The target was ribulose-phosphate 3-epimerase from an unclassified member of Candidatus Omnitrophota.

Target sequence: MMRKLLVAPSLLACDFTRLAEEVKAVERAGADWLHLDVMDGHFVPNISFGPVIVEAVHRVATRPLDVQLMIEHPEQFVEAFLAAGTDHLTVHVESAGLRDPDRLREFLQQLRRRKIRAGLSLRPTTPAQALRPYLQDLDQILVMTVEPGFGGQAFLPEMVEKIRQCRAWFDGDLVVDGGINPRTATLVRAAGANVLVAGTAIFRQPHYEDAIAALRAAEPAPQ

Starting minibinder sequence: RDEYLTPEEQIKEYKILRKGLIKDIKELEEEIKKNASEKSEKELRILRNLLKDVEKEEREFLAKQ

Co-folded model of the target and the binder:
Amino acid sequence: MMRKLLVAPSLLACDFTRLAEEVKAVERAGADWLHLDVMDGHFVPNISFGPVIVEAVHRVATRPLDVQLMIEHPEQFVEAFLAAGTDHLTVHVESAGLRDPDRLREFLQQLRRRKIRAGLSLRPTTPAQALRPYLQDLDQILVMTVEPGFGGQAFLPEMVEKIRQCRAWFDGDLVVDGGINPRTATLVRAAGANVLVAGTAIFRQPHYEDAIAALRAAEPAPQ
Amino acid sequence: RDEYLTPEEQIKEYKILRKGLIKDIKELEEEIKKNASEKSEKELRILRNLLKDVEKEEREFLAKQ
């Protein structure tokens, strides 16, 4: 059976001078999750934000906070992100701090015991096979469809096969992030993804509700 | 909350996916006529294989209904 399609707007693309209004507007527009991209300047060549921003979003949000840690040592910051109000915590399988499979497995299990949804994400160059030891400990998988670090990049169509591989092994939520718009949403949904992370495709549109509706229908965005 | 589509919703989803892929394939074929590249031809193969998978899954699902 297919999972329901979920839309997770990436707040990295919003107007941070109006963060509370942006959160409320995108929730009214039909957001299922709020996606929070955390970057440390080491795992990726950019810095975004940390627990202070997650906490600010938590104070106004009614939807789950879907936090992705693109950071070298997520194990050193997990408590701060959980205290900030994180509902889903995704770490990269390539993170230096969690390369030991036993450490990573234990980390994921601890999250779930604390009622936090546990996720693993992959860079474009990391094969899906890297996830196999952890599938039983995951609530969600996130496949990057662009190189992590910057918004507005073009979707990598070669990631379709990795998405298909992940869905063949994993019944949970399959998240895609990078270059998602109404056209590429069709591709990734057909490959088996059910959670669409989209930034500019929503926040650079005049009407967020129309942008989100376009992602759900897999049709071109309204002009 | 139910995390899965109902059978009726899933039938509709297959139609949406199939129609979207057919449209994308047609558009890419027109682009290739104007300016073919190894990248665009690889993309076309990816789309065609994906459509084939969706059509197979749709047939199998409908056979169980």
């Amino acid at each position: 059976m297919m999972r329901k399609l979920l839309v997770a707007p990436s707040l990295l693309a919003c107007d941070f001078t109006r963060l509370a209004e942006e959160v409320k507007a995108v929730e009214r527009a039909g957001a299922d999750w709020l996606h929070l991209d955390v970057m440390d300047g080491h795992f990726v060549p950019n810095i975004s934000f940390g627990p202070v921003i997650v906490e600010a979003v938590h104070r106004v949000a009614t939807r789950p906070l879907d936090v992705q840690l693109m950071i070298e040592h997520p194990e050193q910051f997990v408590e701060a992100f959980l205290a900030a109000g994180t509902d889903h915590l995704t770490v990269h399988v390539e993170s230096a701090g969690l390369r030991d499979p036993d450490r990573l497995r234990e980390f994921l299990q601890q999250l779930r015991r604390r009622k936090i949804r546990a996720g693993l994400s992959l860079r474009p160059t990391t094969p899906a096979q890297a996830l196999r030891p952890y599938l039983q400990d995951l609530d969600q998988i996130l496949v990057m469809t662009v190189e992590p670090g910057f918004g507005g990049q073009a979707f990598l169509p070669e990631m379709v096969e990795k998405i298909r591989q992940c869905r063949a092994w994993f019944d949970g939520d399959l998240v895609v992030d990078g270059g998602i718009n109404p056209r590429t949403a069709t591709l990734v949904r057909a490959a088996g993804a059910n959670v669409l992370v989209a930034g500019t495709a929503i926040f650079r549109q005049p009407h967020y509700e129309d942008a989100i509706a376009a992602l759900r229908a897999a049709e071109p965005a309204p002009q | 909350r139910d995390e899965y589509l109902t059978p009726e919703e899933q039938i509709k989803e297959y139609k949406i996916l199939r129609k979207g892929l057919i449209k994308d394939i047609k558009e890419l074929e027109e682009e290739i006529k104007k300016n073919a590249s190894e990248k665009s031809e690889k993309e076309l193969r990816i789309l065609r294989n994906l459509l084939k998978d969706v059509e197979k899954e749709e047939r199998e699902f409908l056979a169980k209904q």

All structures here were modeled, and the effects on binding are estimates from those models that no experiment has tested.

## Design 1: D24V

D24V, in the binder's first helix, made predicted binding stronger. Asp24 had rested against target Arg183. Valine kept that contact and also reached target Leu187, while binder Leu21 gained a contact with target Ala190. Burying a carboxylate is costly, so an uncharged side chain may have suited this partly nonpolar patch better. This became the best design so far.

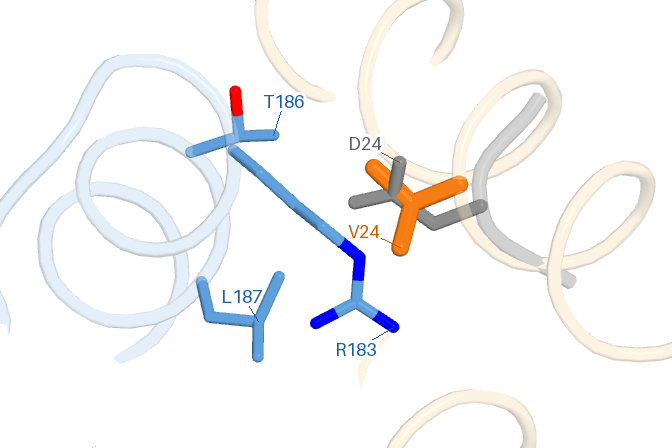
D24V with target Arg183, Thr186 and Leu187, showing the old side chain in gray, the new one in orange and target residues in blue. Here and below, any dashes link polar atoms that lie close in one sampled model; the description keeps to bonds found in a majority of the models.

## Design 2: L47A

Adding L47A in the second helix raised computed binding. Leu47 had lain against target Leu187, which alanine only grazed. Elsewhere, binder Val24 traded target Leu187 for Thr186, and target Arg183 exchanged its salt bridge with binder Glu43 for bridges with Glu27 and Glu31.

The smaller side chain may have let the helices settle differently, bringing those glutamates within reach of the positive arginine. With D24V and L47A carried forward, this became the best design so far.

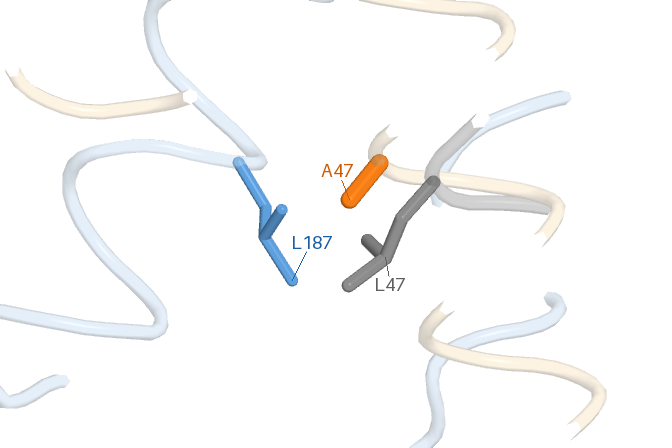
L47A beside target Leu187.

## Design 3: K42L

With K42L in the second helix, the design ranked about level with the best design so far. Lys42 had only brushed target Glu158, whereas leucine lay against target Pro157. A proline ring is a reasonable partner for a nonpolar side chain, but the contact brought no evident benefit, and the change was dropped.

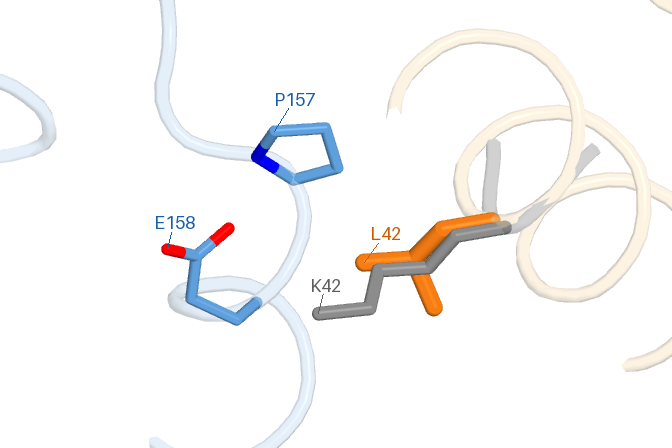
K42L near target Pro157 and Glu158.

## Design 4: L5M

L5M, in the binder's N-terminal loop, left predicted binding essentially unchanged. Like leucine, methionine made a backbone-to-backbone hydrogen bond with target Met2 and touched Met2 and Lys4, and it also reached target Arg3. Backbone pairing needs no particular side chain, which may explain the tolerance. Leucine stayed.

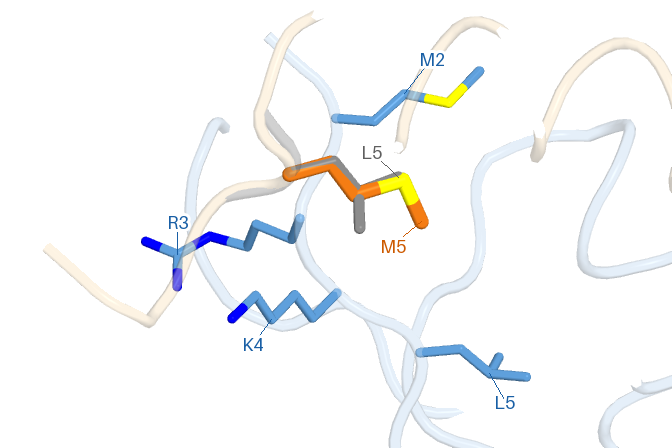
L5M alongside target Met2, Arg3 and Lys4.

## Design 5: V24N

The predicted effect of V24N was neutral, so valine was retained. Val24 had contacted target Arg183 and Thr186. Asparagine lost the Thr186 contact but remained against Arg183 and hydrogen-bonded to its backbone. Since valine outranked aspartate and asparagine matched valine, losing the charge at this position may have mattered more than becoming hydrophobic.

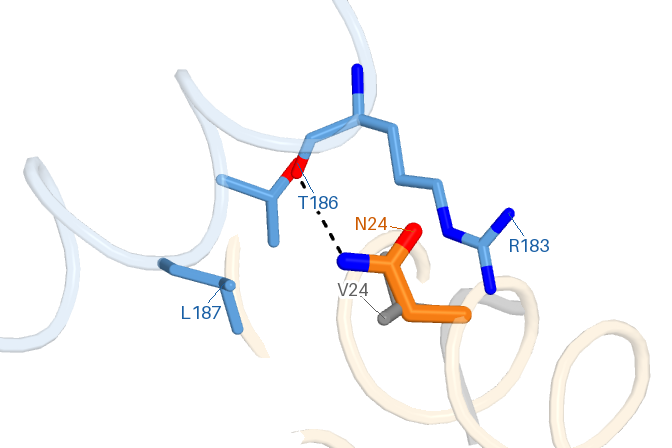
V24N with target Arg183, Thr186 and Leu187.

## Design 6: D53A

Computed binding held roughly steady after D53A in the second helix. Asp53 had leaned on target Arg164 and formed a salt bridge with it, while alanine scarcely reached it. The attraction in a salt bridge can be offset by the cost of stripping water from both charges, which may have happened here. The change was not kept.

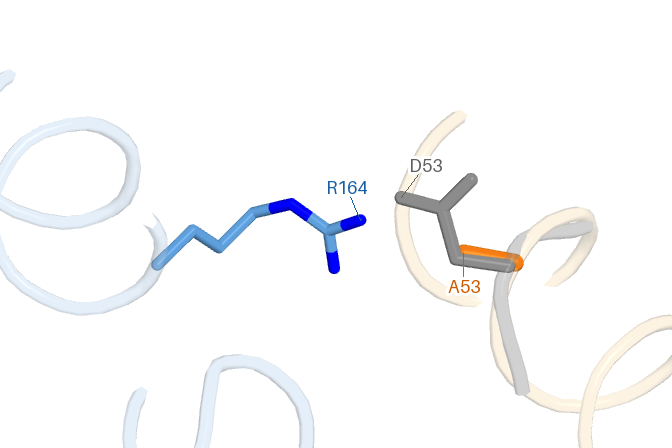
D53A opposite target Arg164.

## Design 7: K42Y

K42Y ranked neither better nor worse than the best design so far. Where lysine had skimmed target Glu158, the broad tyrosine ring contacted both Glu158 and Pro157. As with leucine, covering more of this target surface appeared to add little, and Lys42 remained.

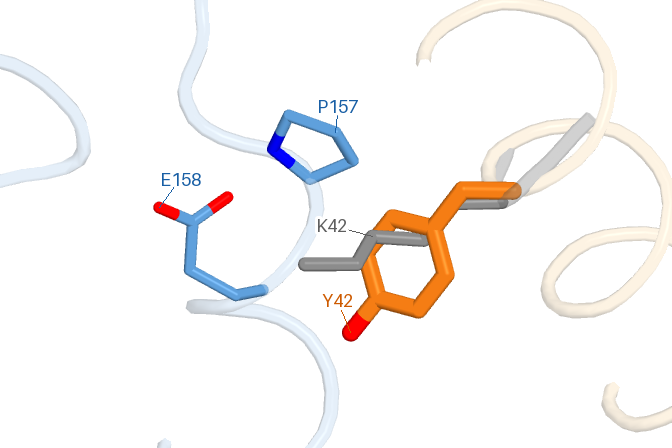
K42Y beside target Pro157 and Glu158.

## Design 8: K39T

K39T, in the second helix, made no appreciable difference to predicted binding. Lys39 had hydrogen-bonded to the backbone of target Phe155 and lain along Pro157. The shorter threonine had no lasting contact with the target, suggesting that those interactions were dispensable. The change was set aside.

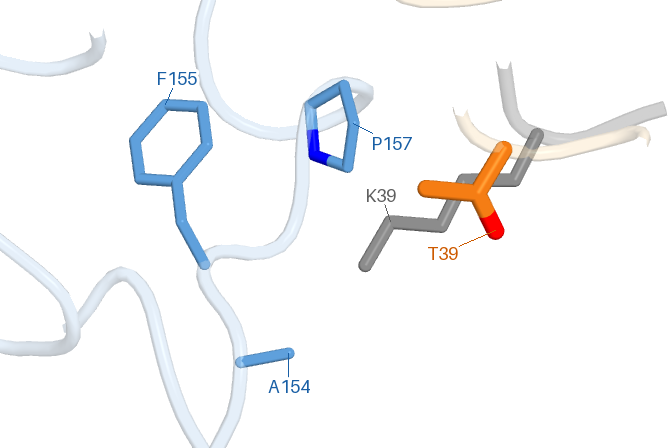
K39T near target Ala154, Phe155 and Pro157.

## Design 9: E57R

Reversing a charge in the second helix with E57R left the ranking about the same. Glu57 had formed a salt bridge with target Arg164, and arginine found no stable partner on the target. Binder Asp53 also paired with Arg164, so either acid may have covered for the loss of the other, although they were never removed together. Glu57 was retained.

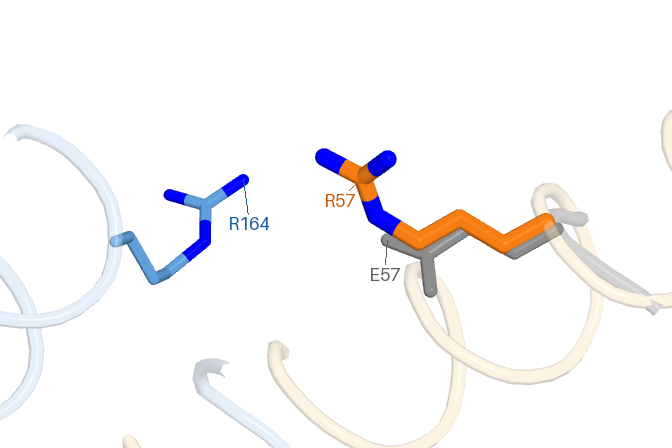
E57R opposite target Arg164.

## Design 10: G20N

G20N, in the first helix, had a neutral predicted effect. Glycine had hardly met target Thr186, whereas asparagine rested against it. The added contact may have been too modest to matter, and the change was not carried forward.

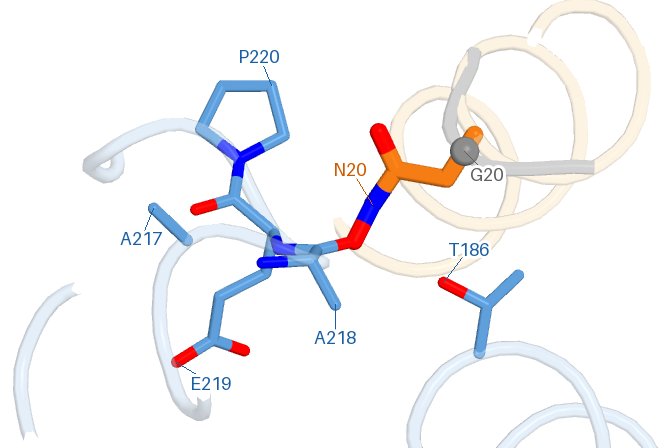
G20N with target Thr186 and the stretch from Ala217 to Pro220.

## Design 11: K34Q

Predicted binding was much the same with K34Q in the first helix. Neither lysine nor glutamine engaged the target consistently, so removing the positive charge probably altered little at the interface. Lys34 stayed.

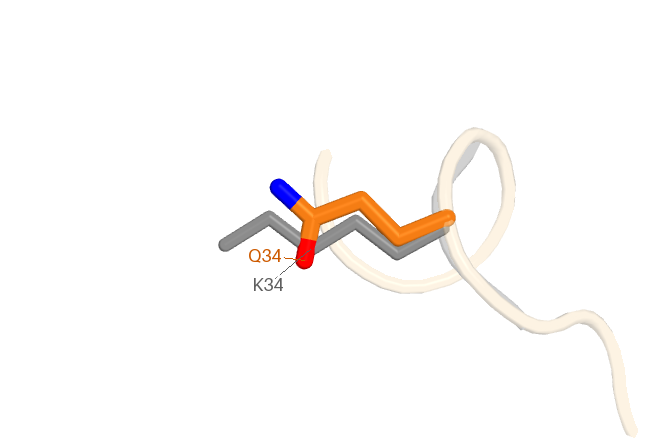
K34Q, with no target residue close enough to be drawn.

## Design 12: P7V

After P7V, early in the first helix, computed binding stayed about where it was. Neither residue kept a contact with the target. Replacing proline frees the backbone from its ring, but any such effect did not show in the ranking, and Pro7 was kept.

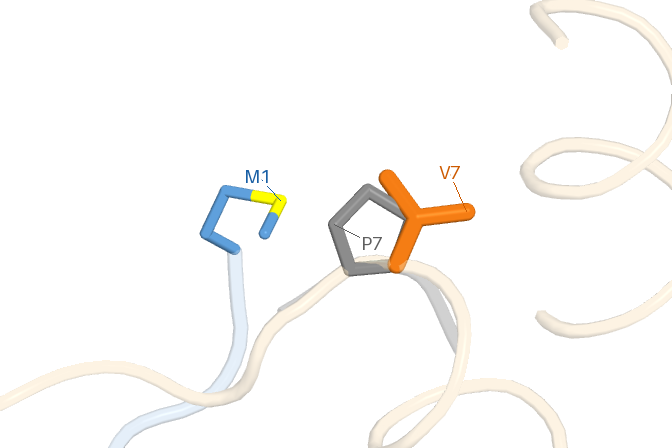
P7V with target Met1.

## Design 13: L28F

The design carrying L28F in the first helix ranked on a par with the best design so far. Leucine had only just reached target Arg183, while phenylalanine sat against it. Aromatic rings can pair favorably with arginine, but this one already had several binder partners and may have had little more to offer. The change was dropped.

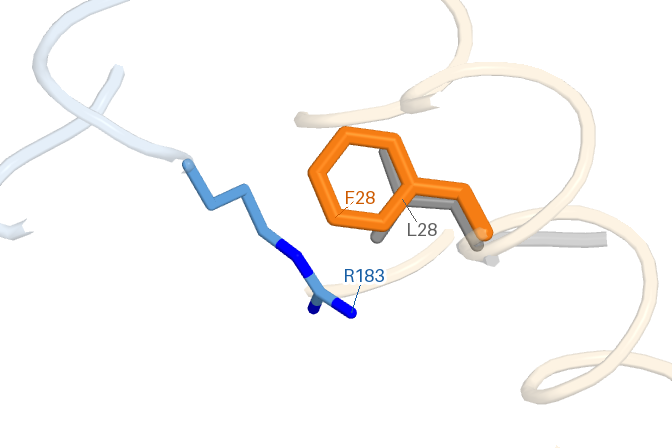
L28F beside target Arg183.

## Design 14: K42N

K42N made predicted binding neither stronger nor weaker. The glancing contact between lysine and target Glu158 disappeared, and asparagine made no steady replacement. With leucine, tyrosine and asparagine all comparable to lysine, position 42 appeared to contribute little. Lysine again remained.

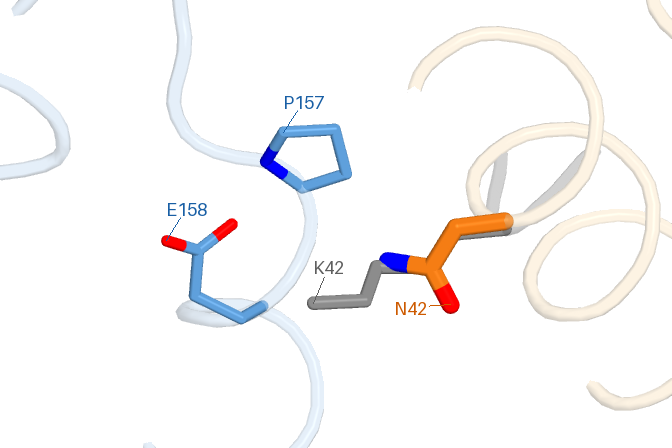
K42N near target Pro157 and Glu158.

## Design 15: V54L

V54L, in the second helix, left computed binding roughly unchanged and was not kept. Val54 had contacted target Ala190. The longer leucine held no persistent target contact, and binder Leu17 also lost touch with Ala190. The contacts do not explain why these losses were tolerated.

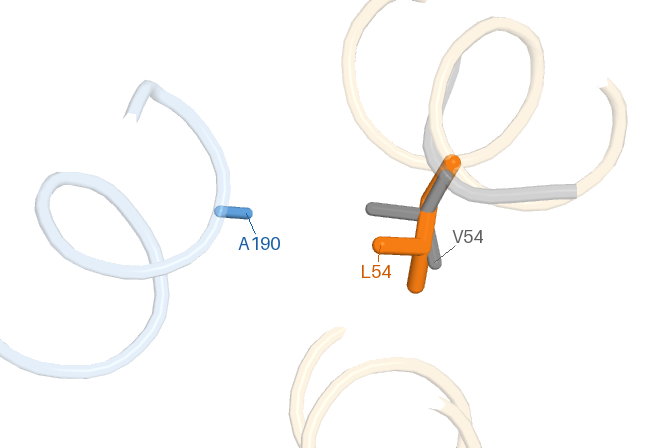
V54L near target Ala190.

## What the predictions favor

The best design overall was Design 2, which combined D24V and L47A. It ranked better than the starting binder, and its interface was predicted with confidence.

Final sequence: RDEYLTPEEQIKEYKILRKGLIKVIKELEEEIKKNASEKSEKELRIARNLLKDVEKEEREFLAKQ

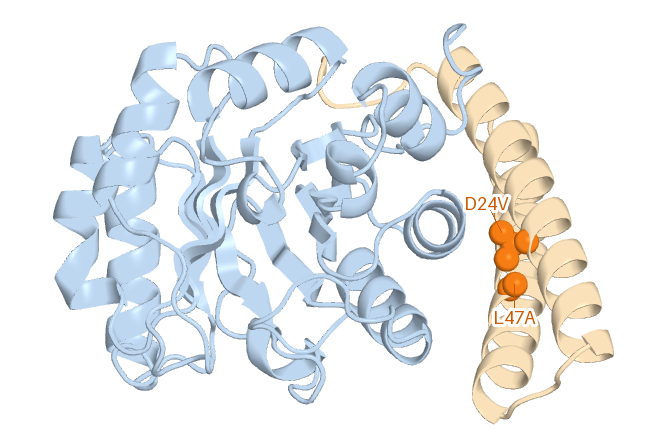
The final complex, with the target in pale blue, the binder in pale orange and the side chains changed by D24V and L47A as orange spheres.

In the models, the binder's N-terminal loop paired with target Met2 and Lys4 through backbone hydrogen bonds, while binder Gln10, Glu13 and Tyr14 gathered around Met2. Binder Leu17, Leu21, Ile46, Leu50 and Val54 formed a nonpolar face over target Pro157, Val160, Thr186, Leu187, Ala190 and Ala191. Binder acids met target arginines: Glu3 with Arg3, Glu13 with Arg189, Glu27 and Glu31 with Arg183, and Asp53 and Glu57 with Arg164. Most of these positions were never varied, so their importance is inferred from contacts, and Asp53, Val54 and Glu57 each tolerated a replacement.

Within this framework, the predictions favor an uncharged residue, valine or asparagine, at binder position 24 and a small one such as alanine at position 47. They argue against aspartate at 24 and leucine at 47, and they give no reason to add bulk at positions 20, 28, 42 or 54.